# Designing a minibinder against a bacterial pyridoxamine 5'-phosphate oxidase domain protein

The target was a bacterial protein annotated as containing a putative pyridoxamine 5'-phosphate oxidase domain.

Target sequence: MEIRHSADELLGRFKRGSTGILGTVNTNTNESRLRVMYYGVDDDFNCYMMSTKGSPKVEQISMCSSVAFLIFVVEEPYDLSWEIEVNGQAVFLDNDSEIQIALKTMMDRNPFADVALESGITRQFDFFKLIPVTIRFRIYGEALQGNEPTILEFDSNKMP

Starting binder sequence: MISFEKFLKKVRKKVDKLIDLDEEELDAILDVDDEDFDDEGLVKGFTAWLTKAIKKKKREEGDDDEEEIKEEIEEAAEEFYLTHMA

The two are predicted to dock like this:
């Protein structure tokens, strides 16, 4: 019998966390680069993130918007451990209303988003939205039994 | 990008200058017009922004210990570097 997890369960798990690992590509060197990011996720599985202007990840995204994002959670017992892997497109936000949505989505998750909301000062940051193309979810006990991940596919025509 | 150790040294130096400023003085630093950020501008703006936020938080908690405030600013700067700059 195939094991399937609902989109609502995945979203609930996604909304419980505040950090994950963002993968970008340096197109000058063809290196994959990783770092920890705070995030907020909306009801459509878009992830919002912020980074200082001129940071390596911002430069890499501006040259290659295809990114990956991983949340990995160790549970007790270990068989209940799980991960969500997102492959998608990072789109920079360039107007005040989108930036406010990003800040509010990250509120109470990224403490520096809370500071930006309270101060009203955002000019030193770039904000971006990770729009999912594919999300893969697996629970490790199920994977060890040979079960495939739950996969969500997203319509690329929703991209602006 | 500025290294972690260099970033923290600059933050510590700026905190020493900013810790005694009131909210209006910190706002004046933060009210700098849109500029390209080099390492010095990034550190100045960030440190003033964080100093204001943490001093406000500590006043609301009834804690005015300057050394604890400085320590919290430095801890926040470390976390910020790892999650927003690296």
């Amino acid at each position: 019998m195939e094991i399937r997890h609902s989109a609502d369960e995945l979203l609930g798990r996604f909304k419980r966390g505040s950090t994950g690992i963002l993968g970008t590509v340096n197109t000058n060197t063809n290196e994959s680069r990783l770092r920890v990011m705070y995030y907020g996720v909306d009801d459509d599985f878009n992830c919002y993130m912020m980074s200082t202007k001129g940071s390596p990840k911002v430069e890499q995204i501006s040259m290659c918007s295809s990114v990956a994002f991983l949340i990995f959670v160790v549970e007790e017992p270990y068989d209940l451990s799980w991960e969500i892997e997102v492959n998608g497109q990072a789109v920079f936000l360039d107007n005040d209303s989108e930036i406010q949505i990003a800040l509010k989505t990250m509120m109470d998750r990224n403490p520096f988003a809370d500071v930006a909301l309270e101060s009203g000062i955002t000019r030193q940051f770039d904000f971006f939205k990770l729009i999912p193309v594919t999300i893969r979810f697996r629970i490790y006990g199920e994977a060890l039994q040979g079960n495939e991940p739950t996969i969500l596919e997203f319509d690329s025509n929703k991209m602006p | 990008m500025i290294s972690f150790e260099k970033f923290l040294k600059k933050v510590r130096k700026k905190v020493d200058k900013l810790i005694d400023l009131d909210e209006e003085e910190l706002d004046a630093i933060l009210d700098v017009d849109d500029e390209d950020f080099d390492d010095e501008g990034l550190v100045k703006g960030f440190t003033a922004w964080l100093t204001k936020a943490i001093k406000k938080k500590k006043r609301e908690e009834g804690d005015d210990d300057e050394e604890e405030i400085k320590e919290e600013i430095e801890e926040a700067a470390e976390e910020f570097y790892l999650t927003h700059m690296a």

All structures and binding outcomes described here were computed, and none came from an experiment.

## The binder's C-terminal end

The variant with M to L at position 85 showed poorer predicted binding than the starting design. M85, at the end of the binder's fourth helix, had rested against target T52, whereas the leucine variant could not be docked with confidence. A branched side chain may fit here less easily than flexible methionine.

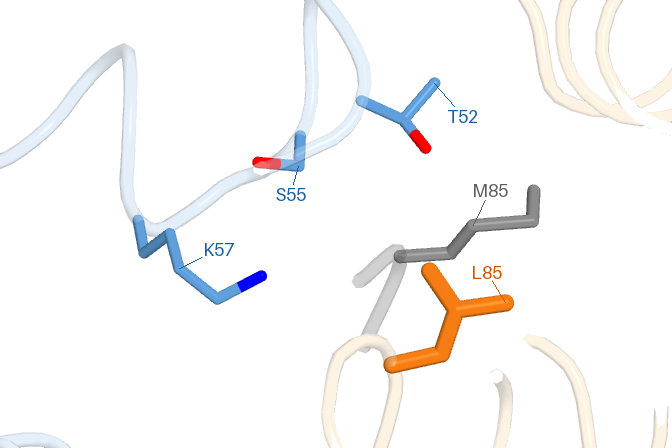
M to L at binder position 85 beside target T52, S55 and K57, with the old side chain gray, the new one orange and target residues blue. The close-ups each come from a single predicted structure, whose polar contacts are dashed; only those that persist from model to model count as bonds in the text.

With A to Q at position 86, predicted binding outperformed the starting design. The terminal alanine had offered only a backbone hydrogen bond to target K57. Glutamine bonded backbone to backbone with K57 and also lay against target R35, probably helped by its longer reach. This variant became the working design.

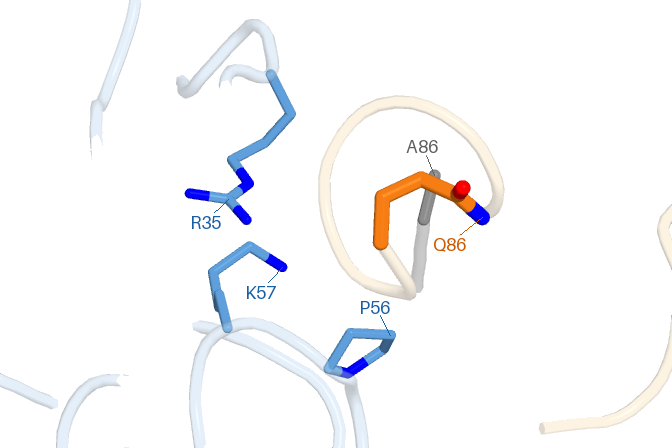
A to Q at position 86, with target R35, P56 and K57.

The model suggested that H to S at position 84, together with Q to D at position 86, left affinity far lower than before. Binder H84 had packed against target M50, S51 and F112 and hydrogen-bonded to S51, T52 and N110. No reliable pose emerged for the variant. Both replacements were shorter and may have left gaps, but their effects could not be separated.

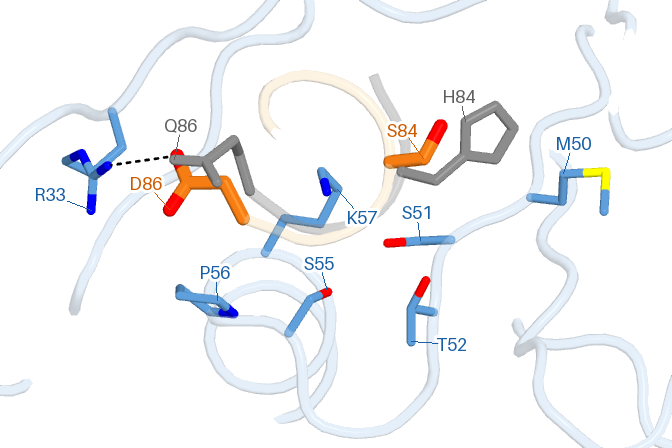
H to S at position 84 and Q to D at position 86, with target R33, M50, S51, T52, S55, P56 and K57.

## The N-terminus and the helices facing target F112

The variant combining M to F at position 1 with F to L at position 46 showed weaker predicted binding. Binder M1 had touched target S55, and phenylalanine spread across T52, G54, S55 and P56. In the third helix, F46 had grazed target Q124, while leucine made no lasting contact. Binder L30, W49 and L50 also lost their packing against target I121, A116 and F112, respectively. Those hydrophobic losses may have outweighed the gain at the terminus.

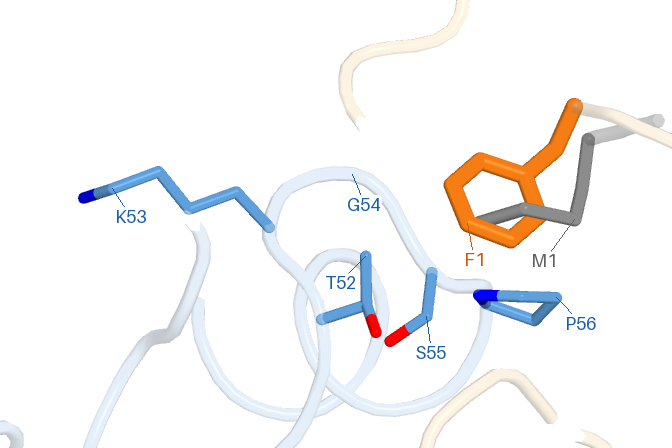
M to F at position 1, with target T52, K53, G54, S55 and P56.

With A to E at position 76, predicted binding fell far short of the working design. This fourth-helix alanine had sat against target F112, and glutamate left the binding mode uncertain. Pushing a larger, negatively charged group against an aromatic ring was the likely problem, since burying an unpaired charge is costly.

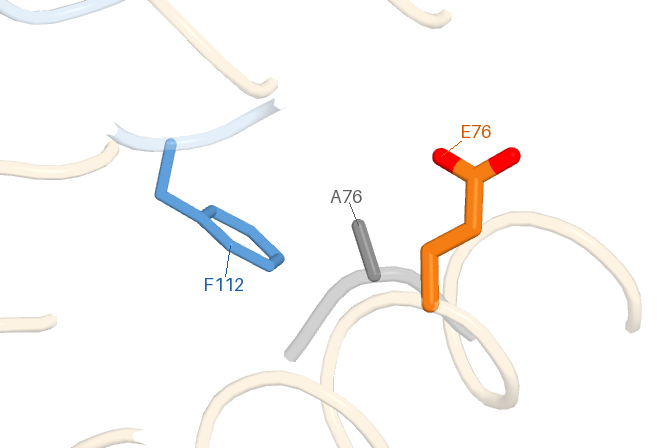
A to E at position 76, with target F112.

The model suggested that W to R at position 49 left affinity about where it was. From the third helix, tryptophan had covered target F112, V115, A116 and F125 and hydrogen-bonded to S119. Arginine kept only V115. Binder F46 gained packing on target F112, while binder L30 and A76 lost theirs on I121 and F112. The contacts did not explain why so much loss mattered so little, and W49 was retained.

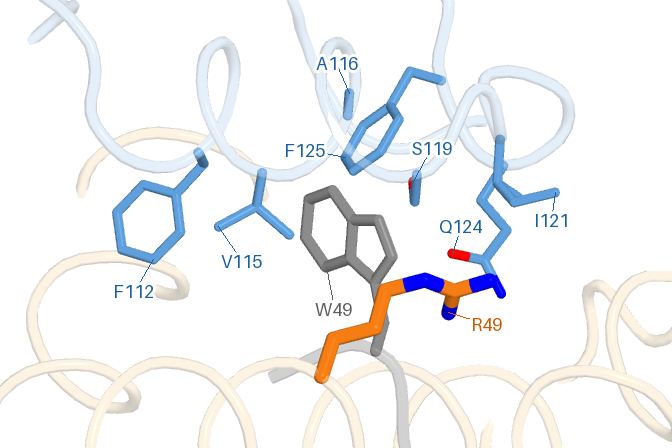
W to R at position 49, with target F112, V115, A116, S119, I121, Q124 and F125.

## Around target R35, F125 and T52

The variant with Q to F at position 86 showed poorer predicted binding. Glutamine had engaged target R35 and K57, but phenylalanine gave no dependable pose. A rigid, nonpolar ring perhaps suited this charged neighborhood less well than a flexible amide.

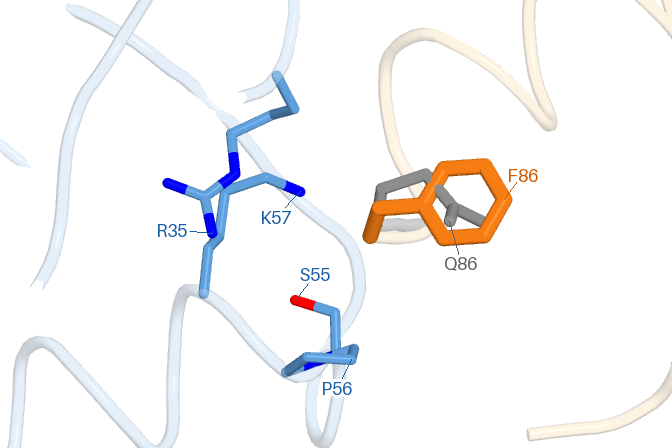
Q to F at position 86, with target R35, S55, P56 and K57.

With G to W at position 45, predicted binding surpassed the working design. Glycine, in the third helix, had made no stable contact. Tryptophan reached target I121, Q124 and F125, although binder M1 lost its packing on target S55. The large ring plausibly covered an unused, largely hydrophobic surface, and replacing glycine may also have steadied the helix. The mutation was carried forward.

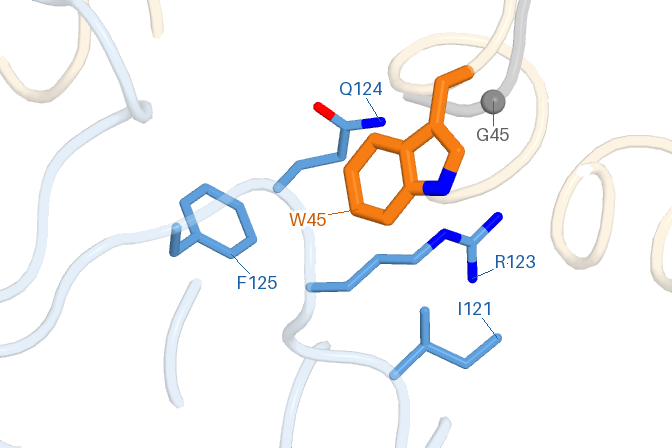
G to W at position 45, with target I121, R123, Q124 and F125.

The model suggested that M to F at position 85 left affinity much lower than before. By now the methionine only brushed target T52, S55, P56 and K57, yet its replacement could not be placed convincingly. As with leucine, a less adaptable shape may have disturbed the neighboring backbone hydrogen bonds.

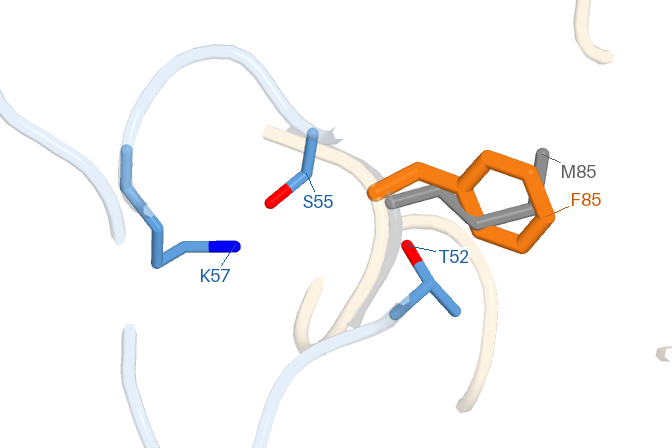
M to F at position 85, with target T52, S55 and K57.

## Polar contacts with target R123, T52 and Y38

The variant pairing V to D at position 32 with H to Q at position 84 showed better predicted binding. Binder V32, in a loop, had made a backbone hydrogen bond to target R123, which aspartate only grazed in this model. Q84 preserved histidine's packing on target M50 and F112 and its backbone bonds to S51 and T52, but not the bond to N110. Binder W49 gained contact with target I121 and binder F80 with T52, while binder A76 lost F112. An acid near arginine, or better seating of the helix, could have helped, though neither mutation was tested alone. Both joined the working design.

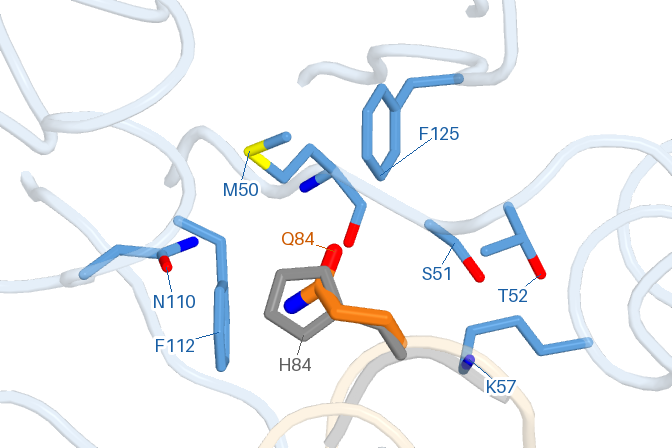
H to Q at position 84, with target M50, S51, T52, K57, N110, F112 and F125.

With M to K at position 1 and E to D at position 79, predicted binding outperformed the working design. Binder M1 had been lying on target P56, whereas lysine lightly touched G54 and E59. In the fourth helix, aspartate kept glutamate's hydrogen bond to target Y38 and its packing on F112, and added packing on Y38. The shorter acid may have fitted more snugly, or lysine may have benefited from the acidic E59. The pair was kept, with the credit unresolved.

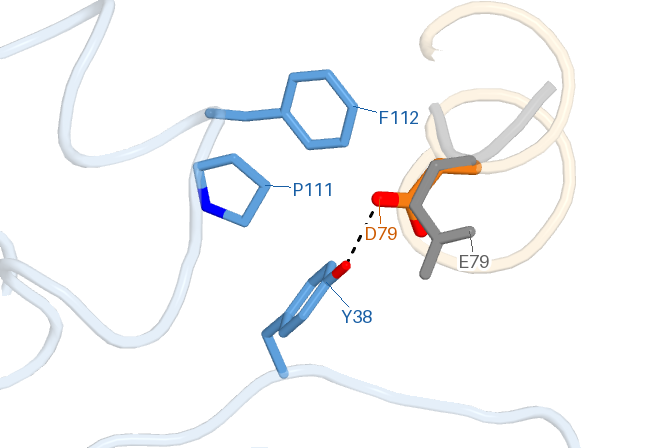
E to D at position 79, with target Y38, P111 and F112.

## The third helix against target F112

The model suggested that F to M at position 46 left affinity higher than before. Phenylalanine had only skimmed target F112, and methionine had no persistent target contact. However, binder L50 now packed against F112, while binder W45 lost target I121. The benefit was probably indirect, with methionine letting the neighboring leucine settle. The earlier variant carrying leucine at 46 had lost that same L50 contact, so simply removing the ring might not suffice. M46 entered the working design.

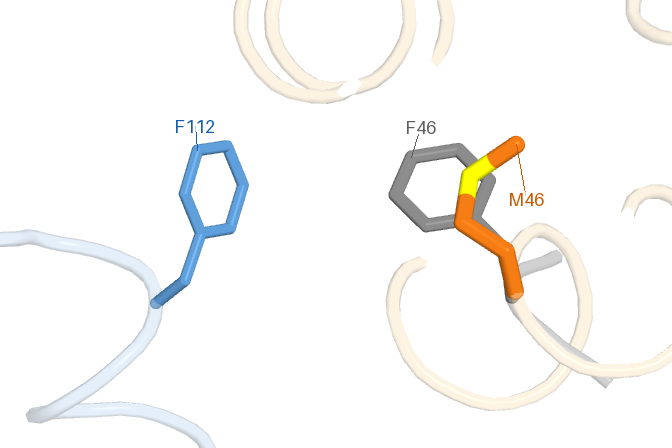
F to M at position 46, with target F112.

The variant with L to A at position 50 showed far poorer predicted binding. Leucine had pressed against target F112, and with alanine the complex had no trustworthy pose. A lone methyl group was presumably too small to fill that hydrophobic space.

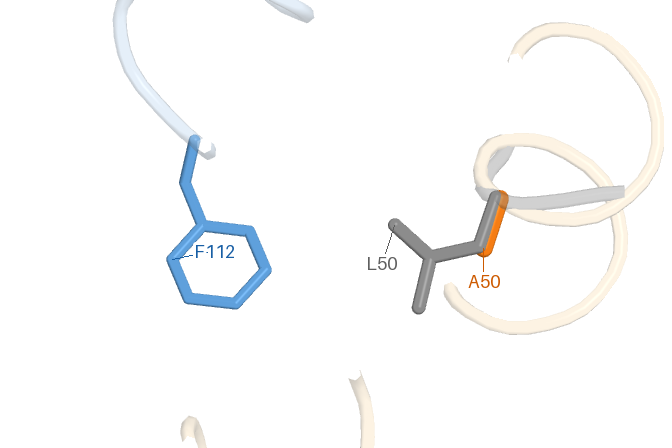
L to A at position 50, with the variant laid onto the earlier design's pose and target F112 shown.

## The edges of the interface

With L to V at position 82, predicted binding paralleled the working design. Both side chains made only glancing contact with target V36, which suggested that this fourth-helix position contributed little. Leucine stayed.

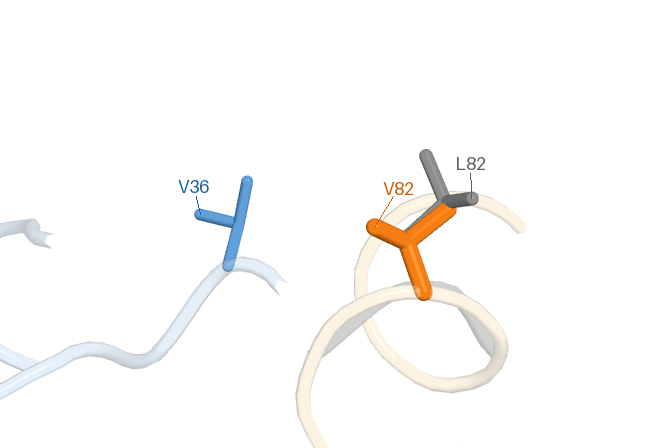
L to V at position 82, with target V36.

The model suggested that D to Y at position 32, combined with M to H at position 85, left affinity far lower than before. Binder D32 had been making a backbone hydrogen bond to target R123, and M85 had lightly touched target T52, S55, P56 and K57. The variant yielded no credible pose. A ring at 85 had already fared badly, making histidine a suspect, but losing the acid near R123 could also have mattered.

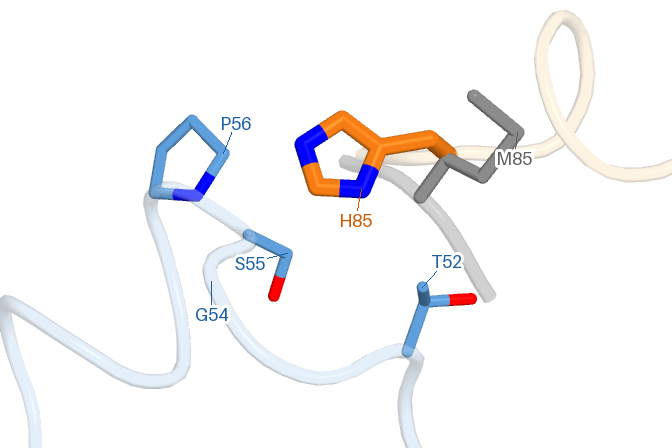
M to H at position 85, with target T52, G54, S55 and P56.

## Hydrophobic contacts with target I121 and F112

The variant with L to M at position 30 showed essentially unchanged predicted binding. Methionine, in the second helix, reproduced leucine's packing on target I121 and its backbone hydrogen bond to R123, though binder D33 lost its salt bridge to R123. Either hydrophobic side chain seemed adequate, and the working design kept leucine.

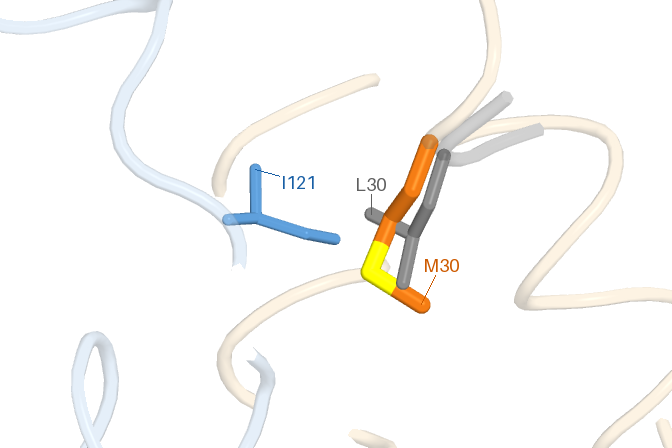
L to M at position 30, with target I121.

With L to V at position 50, predicted binding underperformed the working design by a wide margin. Valine failed to hold leucine's contact with target F112, and the binder shifted. Binder W45 picked up target F112 and I121, and binder K52 formed a salt bridge with target E118. Meanwhile, binder L30 lost both I121 and R123, and D33 lost its salt bridge. Taken with the alanine result, this suggested that leucine's reach helped set the whole pose.

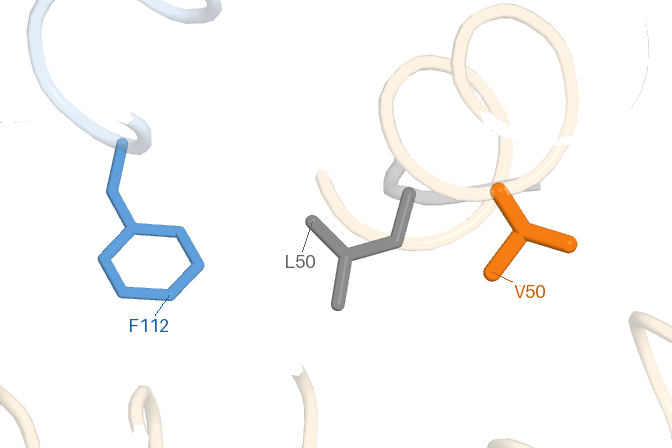
L to V at position 50, with target F112.

## The resulting complex

The best design overall carried K1, D32, W45, M46, D79, Q84 and Q86. Its predicted binding was far better than that of the starting design, and its interface was modelled with confidence.

Final binder sequence: KISFEKFLKKVRKKVDKLIDLDEEELDAILDDDDEDFDDEGLVKWMTAWLTKAIKKKKREEGDDDEEEIKEEIEEAAEDFYLTQMQ

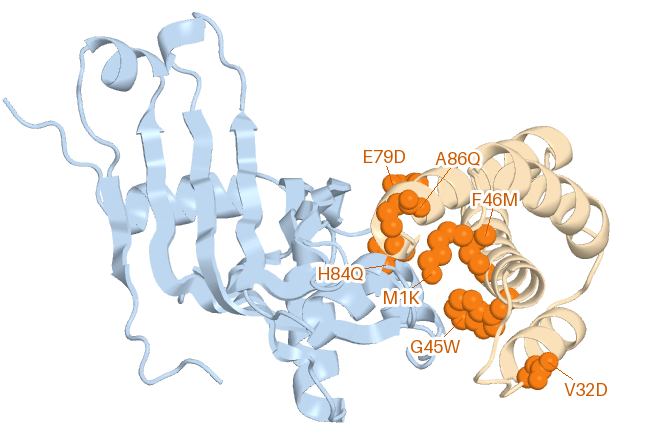
The whole final complex, with the target pale blue, the binder pale orange and side chains that differ from the start as orange spheres.

## What this target wants from a binder

The predictions favored hydrophobic cover over target F112, V115 and F125, supplied by binder W45, W49, L50, A53 and F80. A large aromatic suited position 45, and 50 called for leucine over anything shorter that was tried. Flexible methionine was preferred next door at 46, while 49 tolerated arginine in an earlier background.

Around that patch, the favored binder placed a short acid at 79 against target Y38, and glutamine at 84 with backbone bonds to target S51 and T52. Another glutamine at 86 lay on target R35. Leucine or methionine at 30 covered target I121, binder D32 and D33 engaged target R123, and binder K56 paired with target E118. The residues at 1, 32, 79 and 84 were chosen only in paired mutations, so their individual value remained uncertain.

The predictions argued against glutamate at binder position 76, shortening L50, replacing M85 with a branched or ring-bearing residue, phenylalanine at 86, and shrinking positions 84 and 86 together.